# Nanobody variants against netrin receptor UNC5B-like isoform X1

Target, netrin receptor UNC5B-like isoform X1 from Neoptera: MTLYLKKTFTSVPYSVSVETDRNVELRCLPPEGVPPPRVYWLRNNVPIEPDNNMIVSSEGNLLIGQARLQDTANYTCVAENVAAKRLSDPALLTVYGKFSFASITLLRYACMPRG

Starting nanobody, numbered sequentially rather than by an antibody scheme: QVQLVEYGGGSVQAGGYLRLSCVASGSTSSIDTMGWYRQAPGKERELVASIFIYGFPFYADSVKGRFTISRDNAKNTVYLQMNSLKPEDTAVYYCAASELRYGGKRYWGQGTQVTVSS

Predicted complex (target, then binder):
Amino acid sequence: MTLYLKKTFTSVPYSVSVETDRNVELRCLPPEGVPPPRVYWLRNNVPIEPDNNMIVSSEGNLLIGQARLQDTANYTCVAENVAAKRLSDPALLTVYGKFSFASITLLRYACMPRG
Amino acid sequence: QVQLVEYGGGSVQAGGYLRLSCVASGSTSSIDTMGWYRQAPGKERELVASIFIYGFPFYADSVKGRFTISRDNAKNTVYLQMNSLKPEDTAVYYCAASELRYGGKRYWGQGTQVTVSS
């Protein structure tokens, strides 16, 4: 049996911006490999510690139940088996806060299109 | 184009229960999550619970242990079982459905009033 892990990911995460409290899915489909690789994630190059708001699905996707400002980071998908370890390019998740009614009003005056 | 219709809102006394449902129709094959948000007067709309299409639920801390979200894939329906209701749960409850791929579209229902009296 030949052991291998191809170099090219089948699908990599892409950068995304989301408002706080939104669901987030960062997708990763690892390269083909024998044995099938395990998938885990890095936040700013440090392995993620799973919790009740951030999990890795059985398919390898990173799921965030409620996006928080502190989740803003570069995320890297790692695929690894006995033959090799492959890293995706980092994808930037940017989480931004909701505007208050006062802030929304100021923004609307400053940037409102004239129609 | 996805339409969402909420059902099951109403008035109950504190300690009571309600079950909300939300039926999605239209182009539903691209929906990745469904969930419930709520908005009390003068407050920001907040997430209550959400569930991924493949079944992972998430809950706000304020409802964890009291509310249960579930889904019926065959009917494109999501449910919110609300137990041990408190006056602070009083709000308009909105169903939401999200595509998390291809730009991340989100769809909203019209809302259903939940009123919990002490």

Every structure and binding outcome here is predicted, not measured.

## Variant 1

Problem: Is the nanobody predicted to bind worse after p.Thr28Ile/p.Arg106Ile than the baseline, the best design so far?

Solution: Yes, far worse. In the baseline, CDR1 Thr28 has no lasting contact, while CDR3 Arg106 lies against target Arg22 despite their like charges. The variant has no reliable pose, so contacts cannot explain the loss.

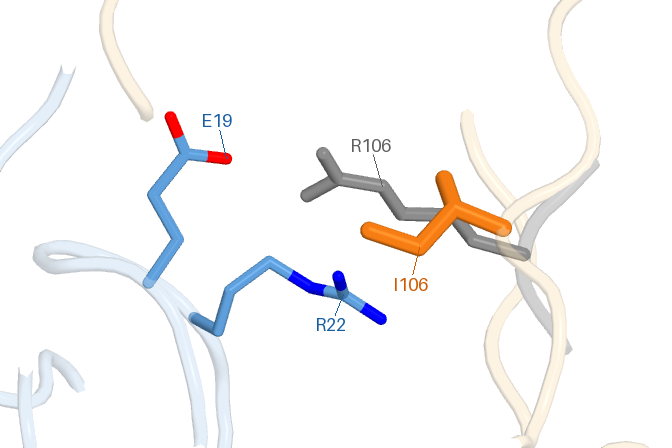
p.Arg106Ile overlaid on the baseline pose near target Glu19 and Arg22, with old side chains gray, new ones orange and target residues blue. The close-ups each come from a single predicted structure, whose polar contacts are dashed; the text follows the consensus of the predictions, so the two can differ.

## Variant 2

Problem: How does p.Tyr102Gln/p.Lys105Pro/p.Arg106Ile affect the modelled bound state?

Solution: It is greatly destabilised, leaving no dependable pose. Baseline Tyr102 grazes target Tyr14, and Lys105 has no steady partner. Proline may constrain CDR3, but its effect is not isolated.

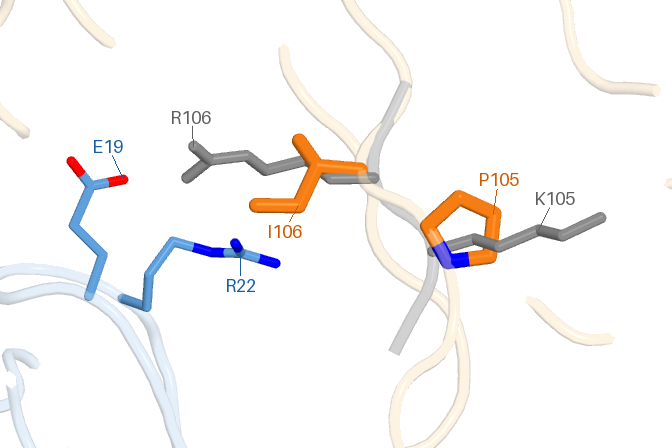
p.Lys105Pro/p.Arg106Ile on the baseline pose, near target Glu19 and Arg22.

## Variant 3

Problem: Is p.Ser30Asp/p.Thr33Ser/p.Pro57Ala predicted to bind more tightly or more loosely than the baseline?

Solution: More tightly, and it becomes the baseline. CDR1 Ser33 keeps threonine's hydrogen bond to target Asn23 without the packing, and CDR2 Phe52 gains contact with target Gly65. Positions 30 and 57 have no steady contact before or after. The loops may settle better, but no single replacement can be credited.

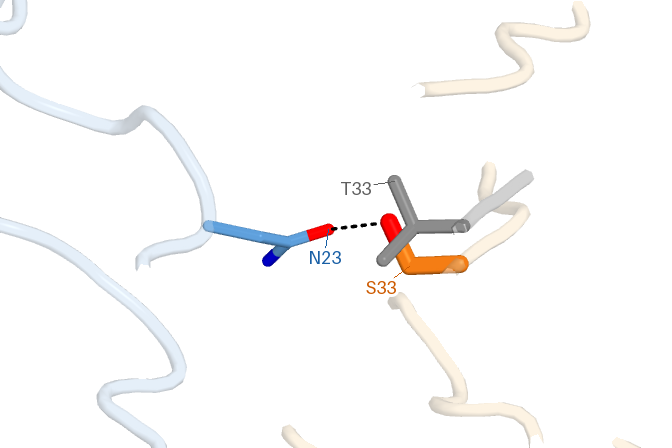
p.Thr33Ser beside target Asn23.

## Variant 4

Problem: Does p.Asp32Glu/p.Gly104Tyr lose predicted affinity?

Solution: Yes, a great deal, and no credible pose remains. Baseline Asp32 forms a salt bridge with target Arg27 near target Glu25, while Gly104 brushes target Arg22. Either larger side chain might fit poorly.

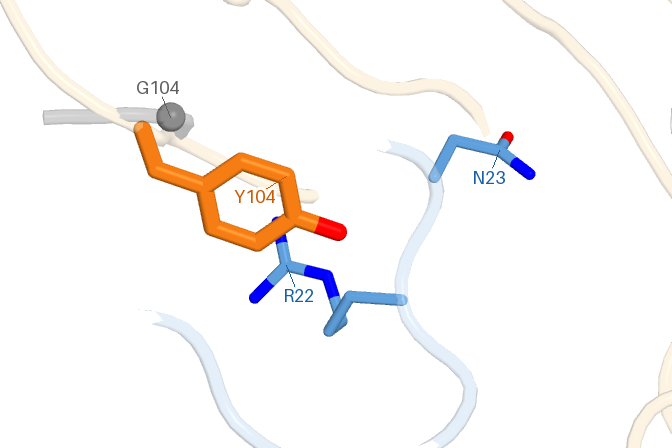
p.Gly104Tyr on the baseline pose, near target Arg22 and Asn23.

## Variant 5

Problem: Good or bad for predicted binding: p.Phe52Asn/p.Phe56Met?

Solution: Very bad, with no reliable pose. In CDR2, Phe52 rests on target Asn23, Leu63, Ile64 and Gly65, and Phe56 on target Asn53, Ile55 and Leu63. Removing both rings probably uncovers this largely hydrophobic patch.

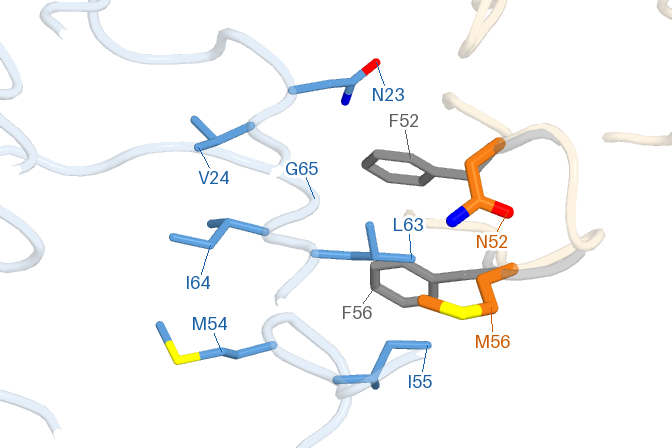
p.Phe52Asn/p.Phe56Met on the baseline pose, near target Asn23, Ile55 and Leu63.

## Variant 6

Problem: Is the nanobody expected to bind worse after p.Phe58Tyr/p.Leu100Lys?

Solution: Yes, far worse, and its placement is uncertain. CDR2 Phe58 covers target Asn53, Gly65 and Gln66, while CDR3 Leu100 meets target Asn23 and Glu25. Burying a new hydroxyl or charge may be costly, even with Glu25 nearby.

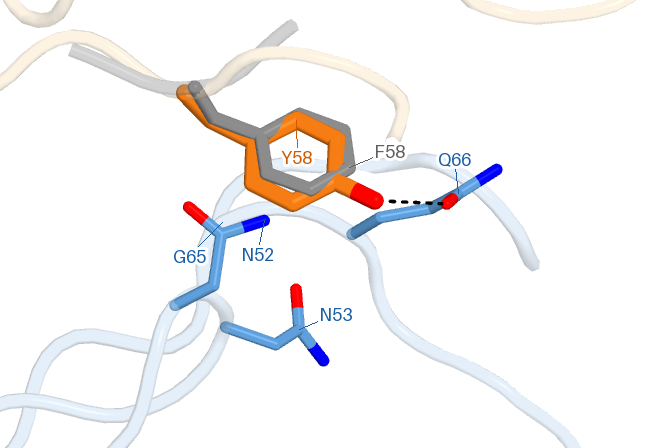
p.Phe58Tyr near target Asn53, Gly65 and Gln66.

## Variant 7

Problem: What does p.Ser33Thr/p.Ser50Thr/p.Leu100Asn do to the modelled bound state?

Solution: It destabilises it severely, leaving no trustworthy pose. Both baseline serines hydrogen-bond to target Asn23, which Leu100 also touches. Added methyl groups may crowd that residue, or polar Asn100 may replace leucine poorly.

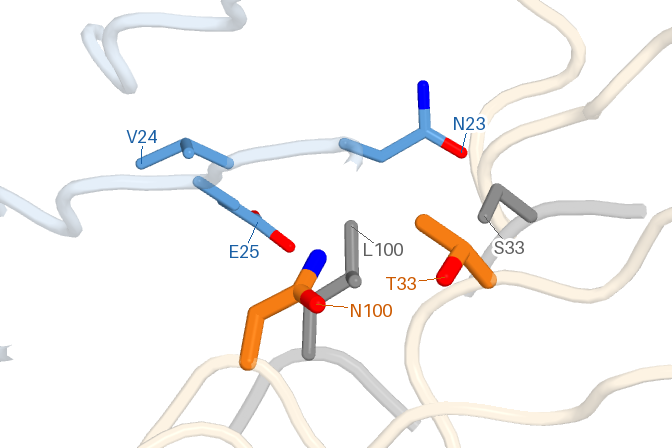
p.Ser33Thr/p.Leu100Asn near target Asn23 and Glu25.

## Variant 8

Problem: Does the model have p.Ser50Tyr/p.Phe56Val/p.Gly104Gln binding more tightly or more loosely?

Solution: More loosely. Tyr50 lies against target Asn23 without serine's hydrogen bond, and Val56 keeps only target Leu63. Phe52 leaves target Gly65, and Phe58 trades target Gln66 for Ile55. A new contact between Gln104 and target Val18 apparently cannot compensate.

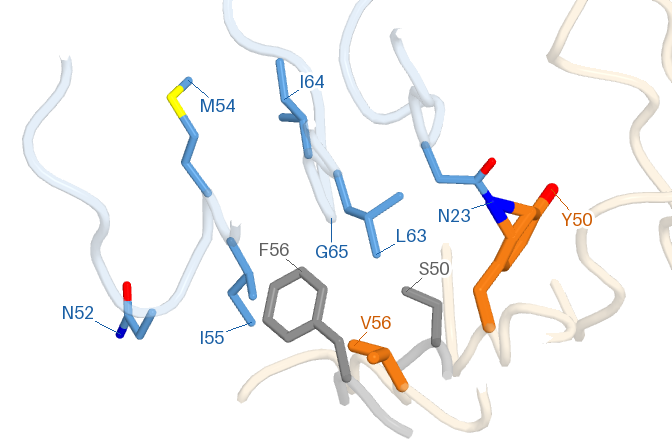
p.Ser50Tyr/p.Phe56Val near target Asn23, Ile55 and Leu63.

## Variant 9

Problem: Does p.Thr28Ile/p.Arg106Ile cost the current baseline predicted affinity?

Solution: No, it gains greatly and becomes the baseline. Ile106 keeps the packing on target Arg22 without the like charge, and framework Tyr37 and Leu47 now reach target Asp21. Ile28 has no steady contact. Relieved repulsion is plausible, but the same pair fares far worse in variant 1, so its benefit seems to depend on the replacements from variant 3.

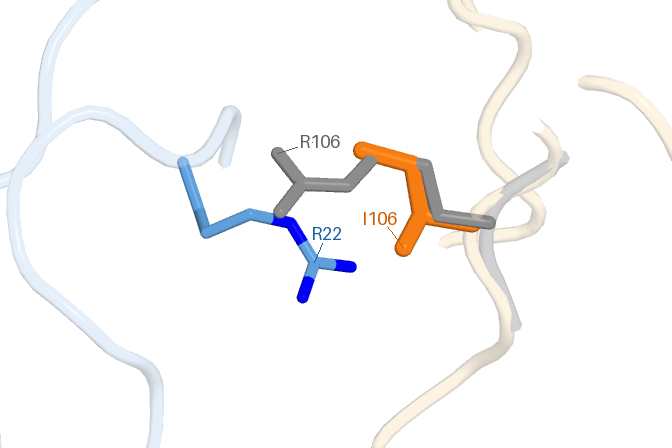
p.Arg106Ile beside target Arg22.

## Variant 10

Problem: Is p.Asp30Ser/p.Tyr102Gln good or bad for predicted binding?

Solution: Neither, so the baseline stays. Position 30 still has no steady partner. Gln102 exchanges tyrosine's packing on target Tyr14 for a hydrogen bond involving backbone, apparently an even trade.

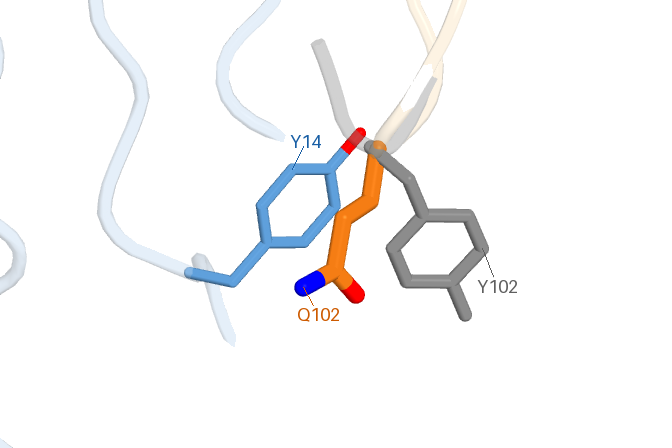
p.Tyr102Gln beside target Tyr14.

## Variant 11

Problem: Is predicted binding worse after p.Arg101Asp/p.Gly103Leu?

Solution: Yes, it is worse. CDR3 Arg101 lies against target Arg27, so an acid looks attractive, yet Asp101 forms no salt bridge and only skims target Val16. Leu103 loses glycine's faint touch on Val16, and Phe56 leaves target Asn52. Lost packing may outweigh the relief from like charges.

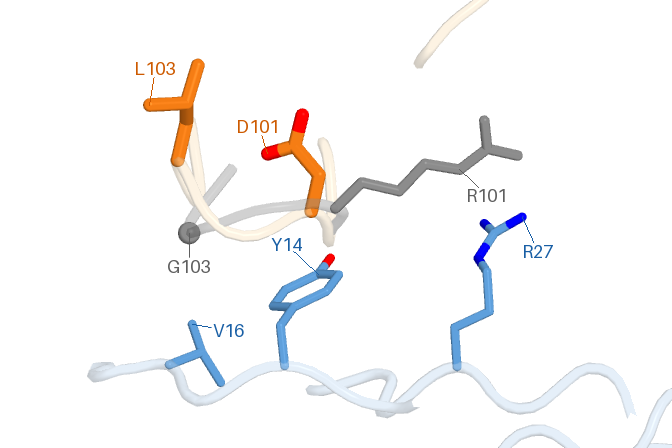
p.Arg101Asp/p.Gly103Leu near target Tyr14, Val16 and Arg27.

## Variant 12

Problem: How would you characterise the modelled bound state after p.Tyr54Asp/p.Tyr102Pro?

Solution: It is greatly destabilised. CDR2 Tyr54 hydrogen-bonds to target Glu25 and Asn61 and rests on target Ser57, Glu59 and Leu63, acidic surroundings that probably disfavor aspartate. The nanobody docks differently, with Asp54 forming a salt bridge to target Arg38 and Pro102 making no steady contact.

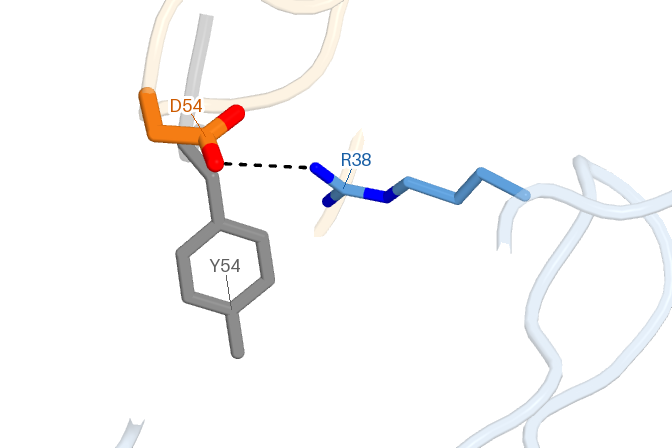
p.Tyr54Asp near target Arg38, with the baseline nanobody laid onto the variant's pose.

## Variant 13

Problem: Should p.Phe56Ile/p.Arg101Trp bind more tightly or more loosely, by prediction?

Solution: More loosely. Ile56 keeps target Ile55 and Leu63 and adds Ser57, but gives up Asn52 and Asn53. Phe58 shifts from target Gln66 toward Asn52, Ile55 and Leu63, while Phe52 loses target Gly65. Trp101 hardly reaches target Arg27. Hydrophobicity alone seems not to preserve the fit.

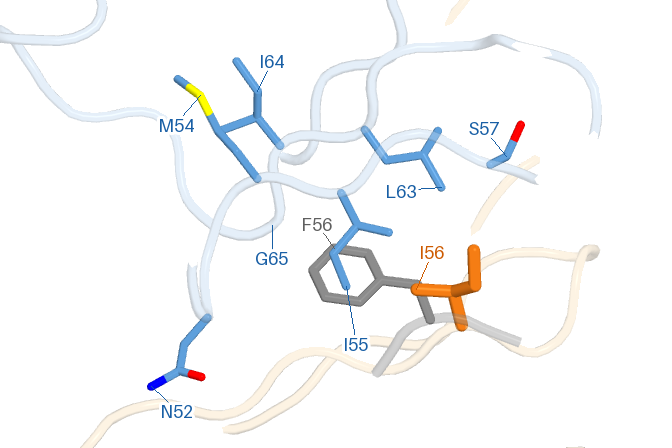
p.Phe56Ile near target Asn52, Ile55, Ser57 and Leu63.

## Variant 14

Problem: Does p.Phe52Asn/p.Phe56Leu/p.Ile106Arg lose computed affinity?

Solution: Yes, heavily. The pose changes, and none of the three new residues holds a steady contact. Losing both rings over target Leu63 while restoring a positive charge beside target Arg22 probably undermines the original site.

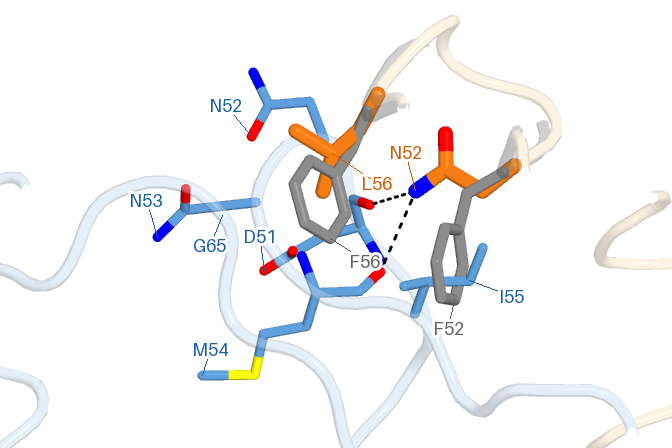
p.Phe52Asn/p.Phe56Leu near target Asn52, Asn53 and Ile55, with the baseline nanobody laid onto the variant's pose.

## Variant 15

Problem: Good or bad for modelled binding: p.Phe52Tyr/p.Ser98Gly?

Solution: Very bad, with no dependable pose. Phe52's niche by target Asn23 and Leu63 may lack room for a hydroxyl. Ser98 has no lasting contact, but glycine there could loosen CDR3.

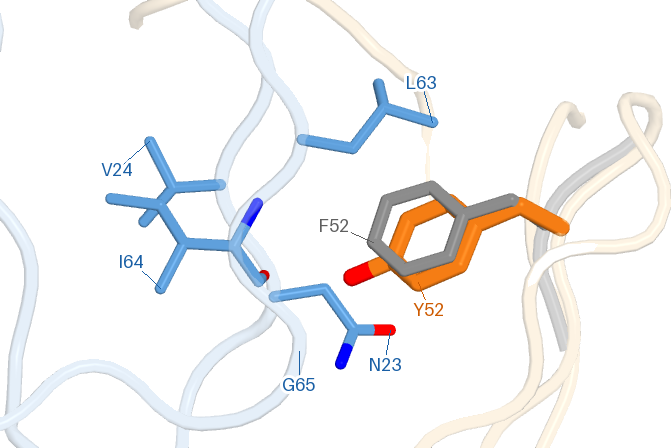
p.Phe52Tyr on the baseline pose, near target Asn23, Leu63 and Gly65.

## Variant 16

Problem: Is the nanobody a worse predicted binder after p.Phe52Asn/p.Ile106Arg?

Solution: Yes, far worse, and it finds no convincing pose. Unlike variant 14, it retains Phe56, which evidently cannot offset a small polar residue at 52 combined with arginine facing target Arg22.

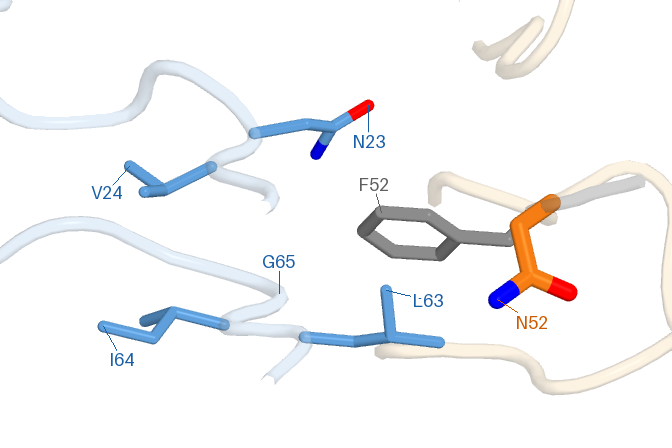
p.Phe52Asn on the baseline pose, near target Asn23, Leu63 and Ile64.

## Variant 17

Problem: What is the impact of p.Asp30Ser/p.Ala57Thr/p.Tyr102Gln on the modelled bound state?

Solution: It is essentially unaltered, and the baseline stays. Ser30 has no steady partner, Thr57 grazes target Asn52, and Gln102 leaves target Tyr14. Arg101 also stops packing on target Arg27, suggesting that these CDR3 contacts are dispensable here.

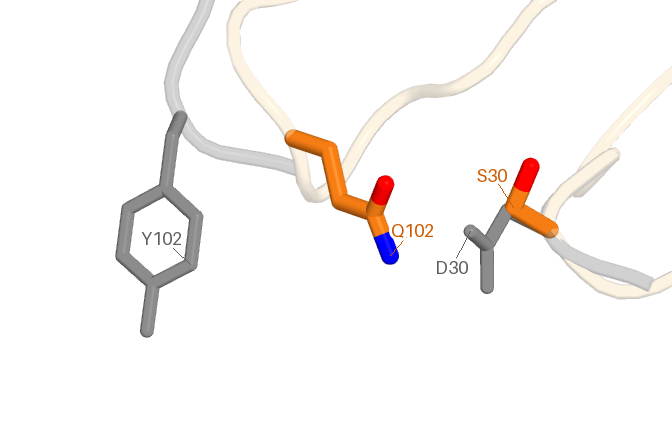
p.Asp30Ser/p.Tyr102Gln, with the baseline nanobody laid onto the variant's pose and no target residue near enough to draw.

## Variant 18

Problem: Is tighter or looser binding predicted for p.Tyr54Phe/p.Phe56Tyr/p.Ile106Val?

Solution: Far looser. Without its hydroxyl, Phe54 cannot hydrogen-bond to target Glu25 and Asn61, and its packing disappears too. Tyr56 trades target Asn52 and Asn53 for Ser57, Phe58 picks up Asn52, and Phe52 loses target Gly65. Val106 still meets target Arg22, so CDR2 is the likelier cause.

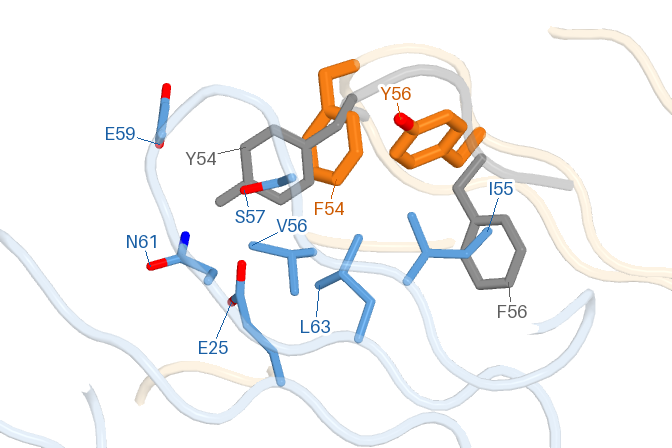
p.Tyr54Phe/p.Phe56Tyr near target Glu25, Ile55, Asn61 and Leu63.

## Variant 19

Problem: Does p.Asp32Tyr/p.Ser98Val/p.Gly103Arg lose predicted affinity?

Solution: Yes, a great deal, with no reliable pose. Baseline Asp32 sits near the like charge of target Glu25, Ser98 has no steady contact, and Gly103 brushes target Val16. All three side chains grow, so crowding is possible, but the contacts do not settle the cause.

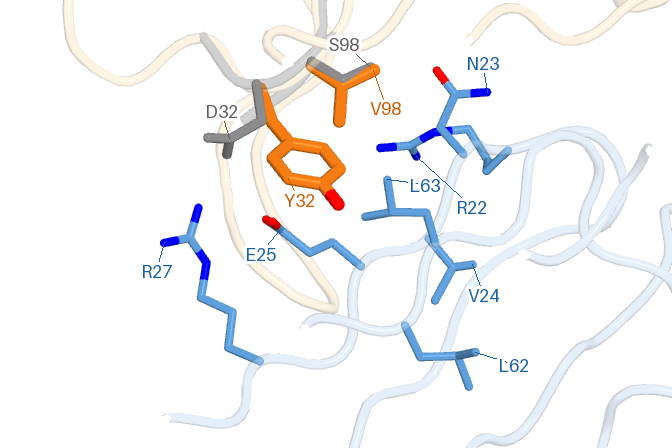
p.Asp32Tyr/p.Ser98Val on the baseline pose, near target Asn23, Glu25 and Arg27.

## What the predictions favor

The best design is variant 9, carrying p.Thr28Ile/p.Ser30Asp/p.Thr33Ser/p.Pro57Ala/p.Arg106Ile. It has a confidently modelled interface and is predicted to bind far better than the start.

Final sequence: QVQLVEYGGGSVQAGGYLRLSCVASGSISDIDSMGWYRQAPGKERELVASIFIYGFAFYADSVKGRFTISRDNAKNTVYLQMNSLKPEDTAVYYCAASELRYGGKIYWGQGTQVTVSS

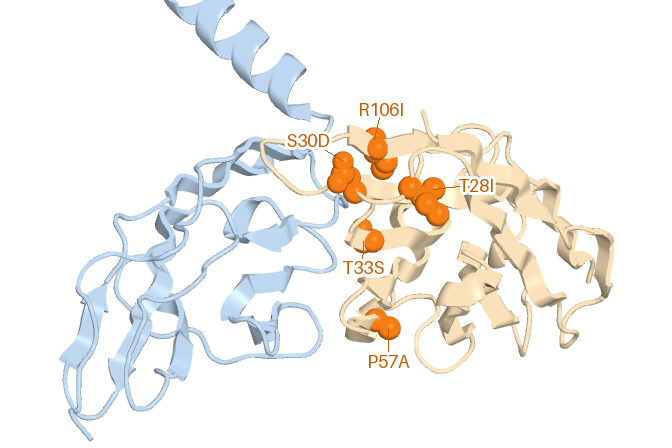
The final complex, with the target pale blue, the nanobody pale orange and side chains differing from the start as orange spheres.

Because replacements always come in groups, preferences at single positions are inferences. The predictions favor an aromatic CDR2: Phe52, Phe56 and Phe58 cover the surface around target Ile55, Leu63 and Gly65, and the Tyr54 hydroxyl reaches target Glu25 and Asn61. Target Asn23 appears to suit small hydrogen-bonding partners, Ser33 and Ser50, with nonpolar Leu100 alongside. Uncharged Ile106 suits target Arg22, given the replacements from variant 3, while framework Tyr37 and Leu47 meet target Asp21.

Binder positions 30, 57 and 102 tolerate some change. The predictions argue against replacing the CDR2 rings, even with close relatives, making position 100 polar, or enlarging Asp32, Ser50, Gly103 or Gly104. They also disfavor removing a like charge on sight: both variants that replace Arg101 are predicted to bind worse.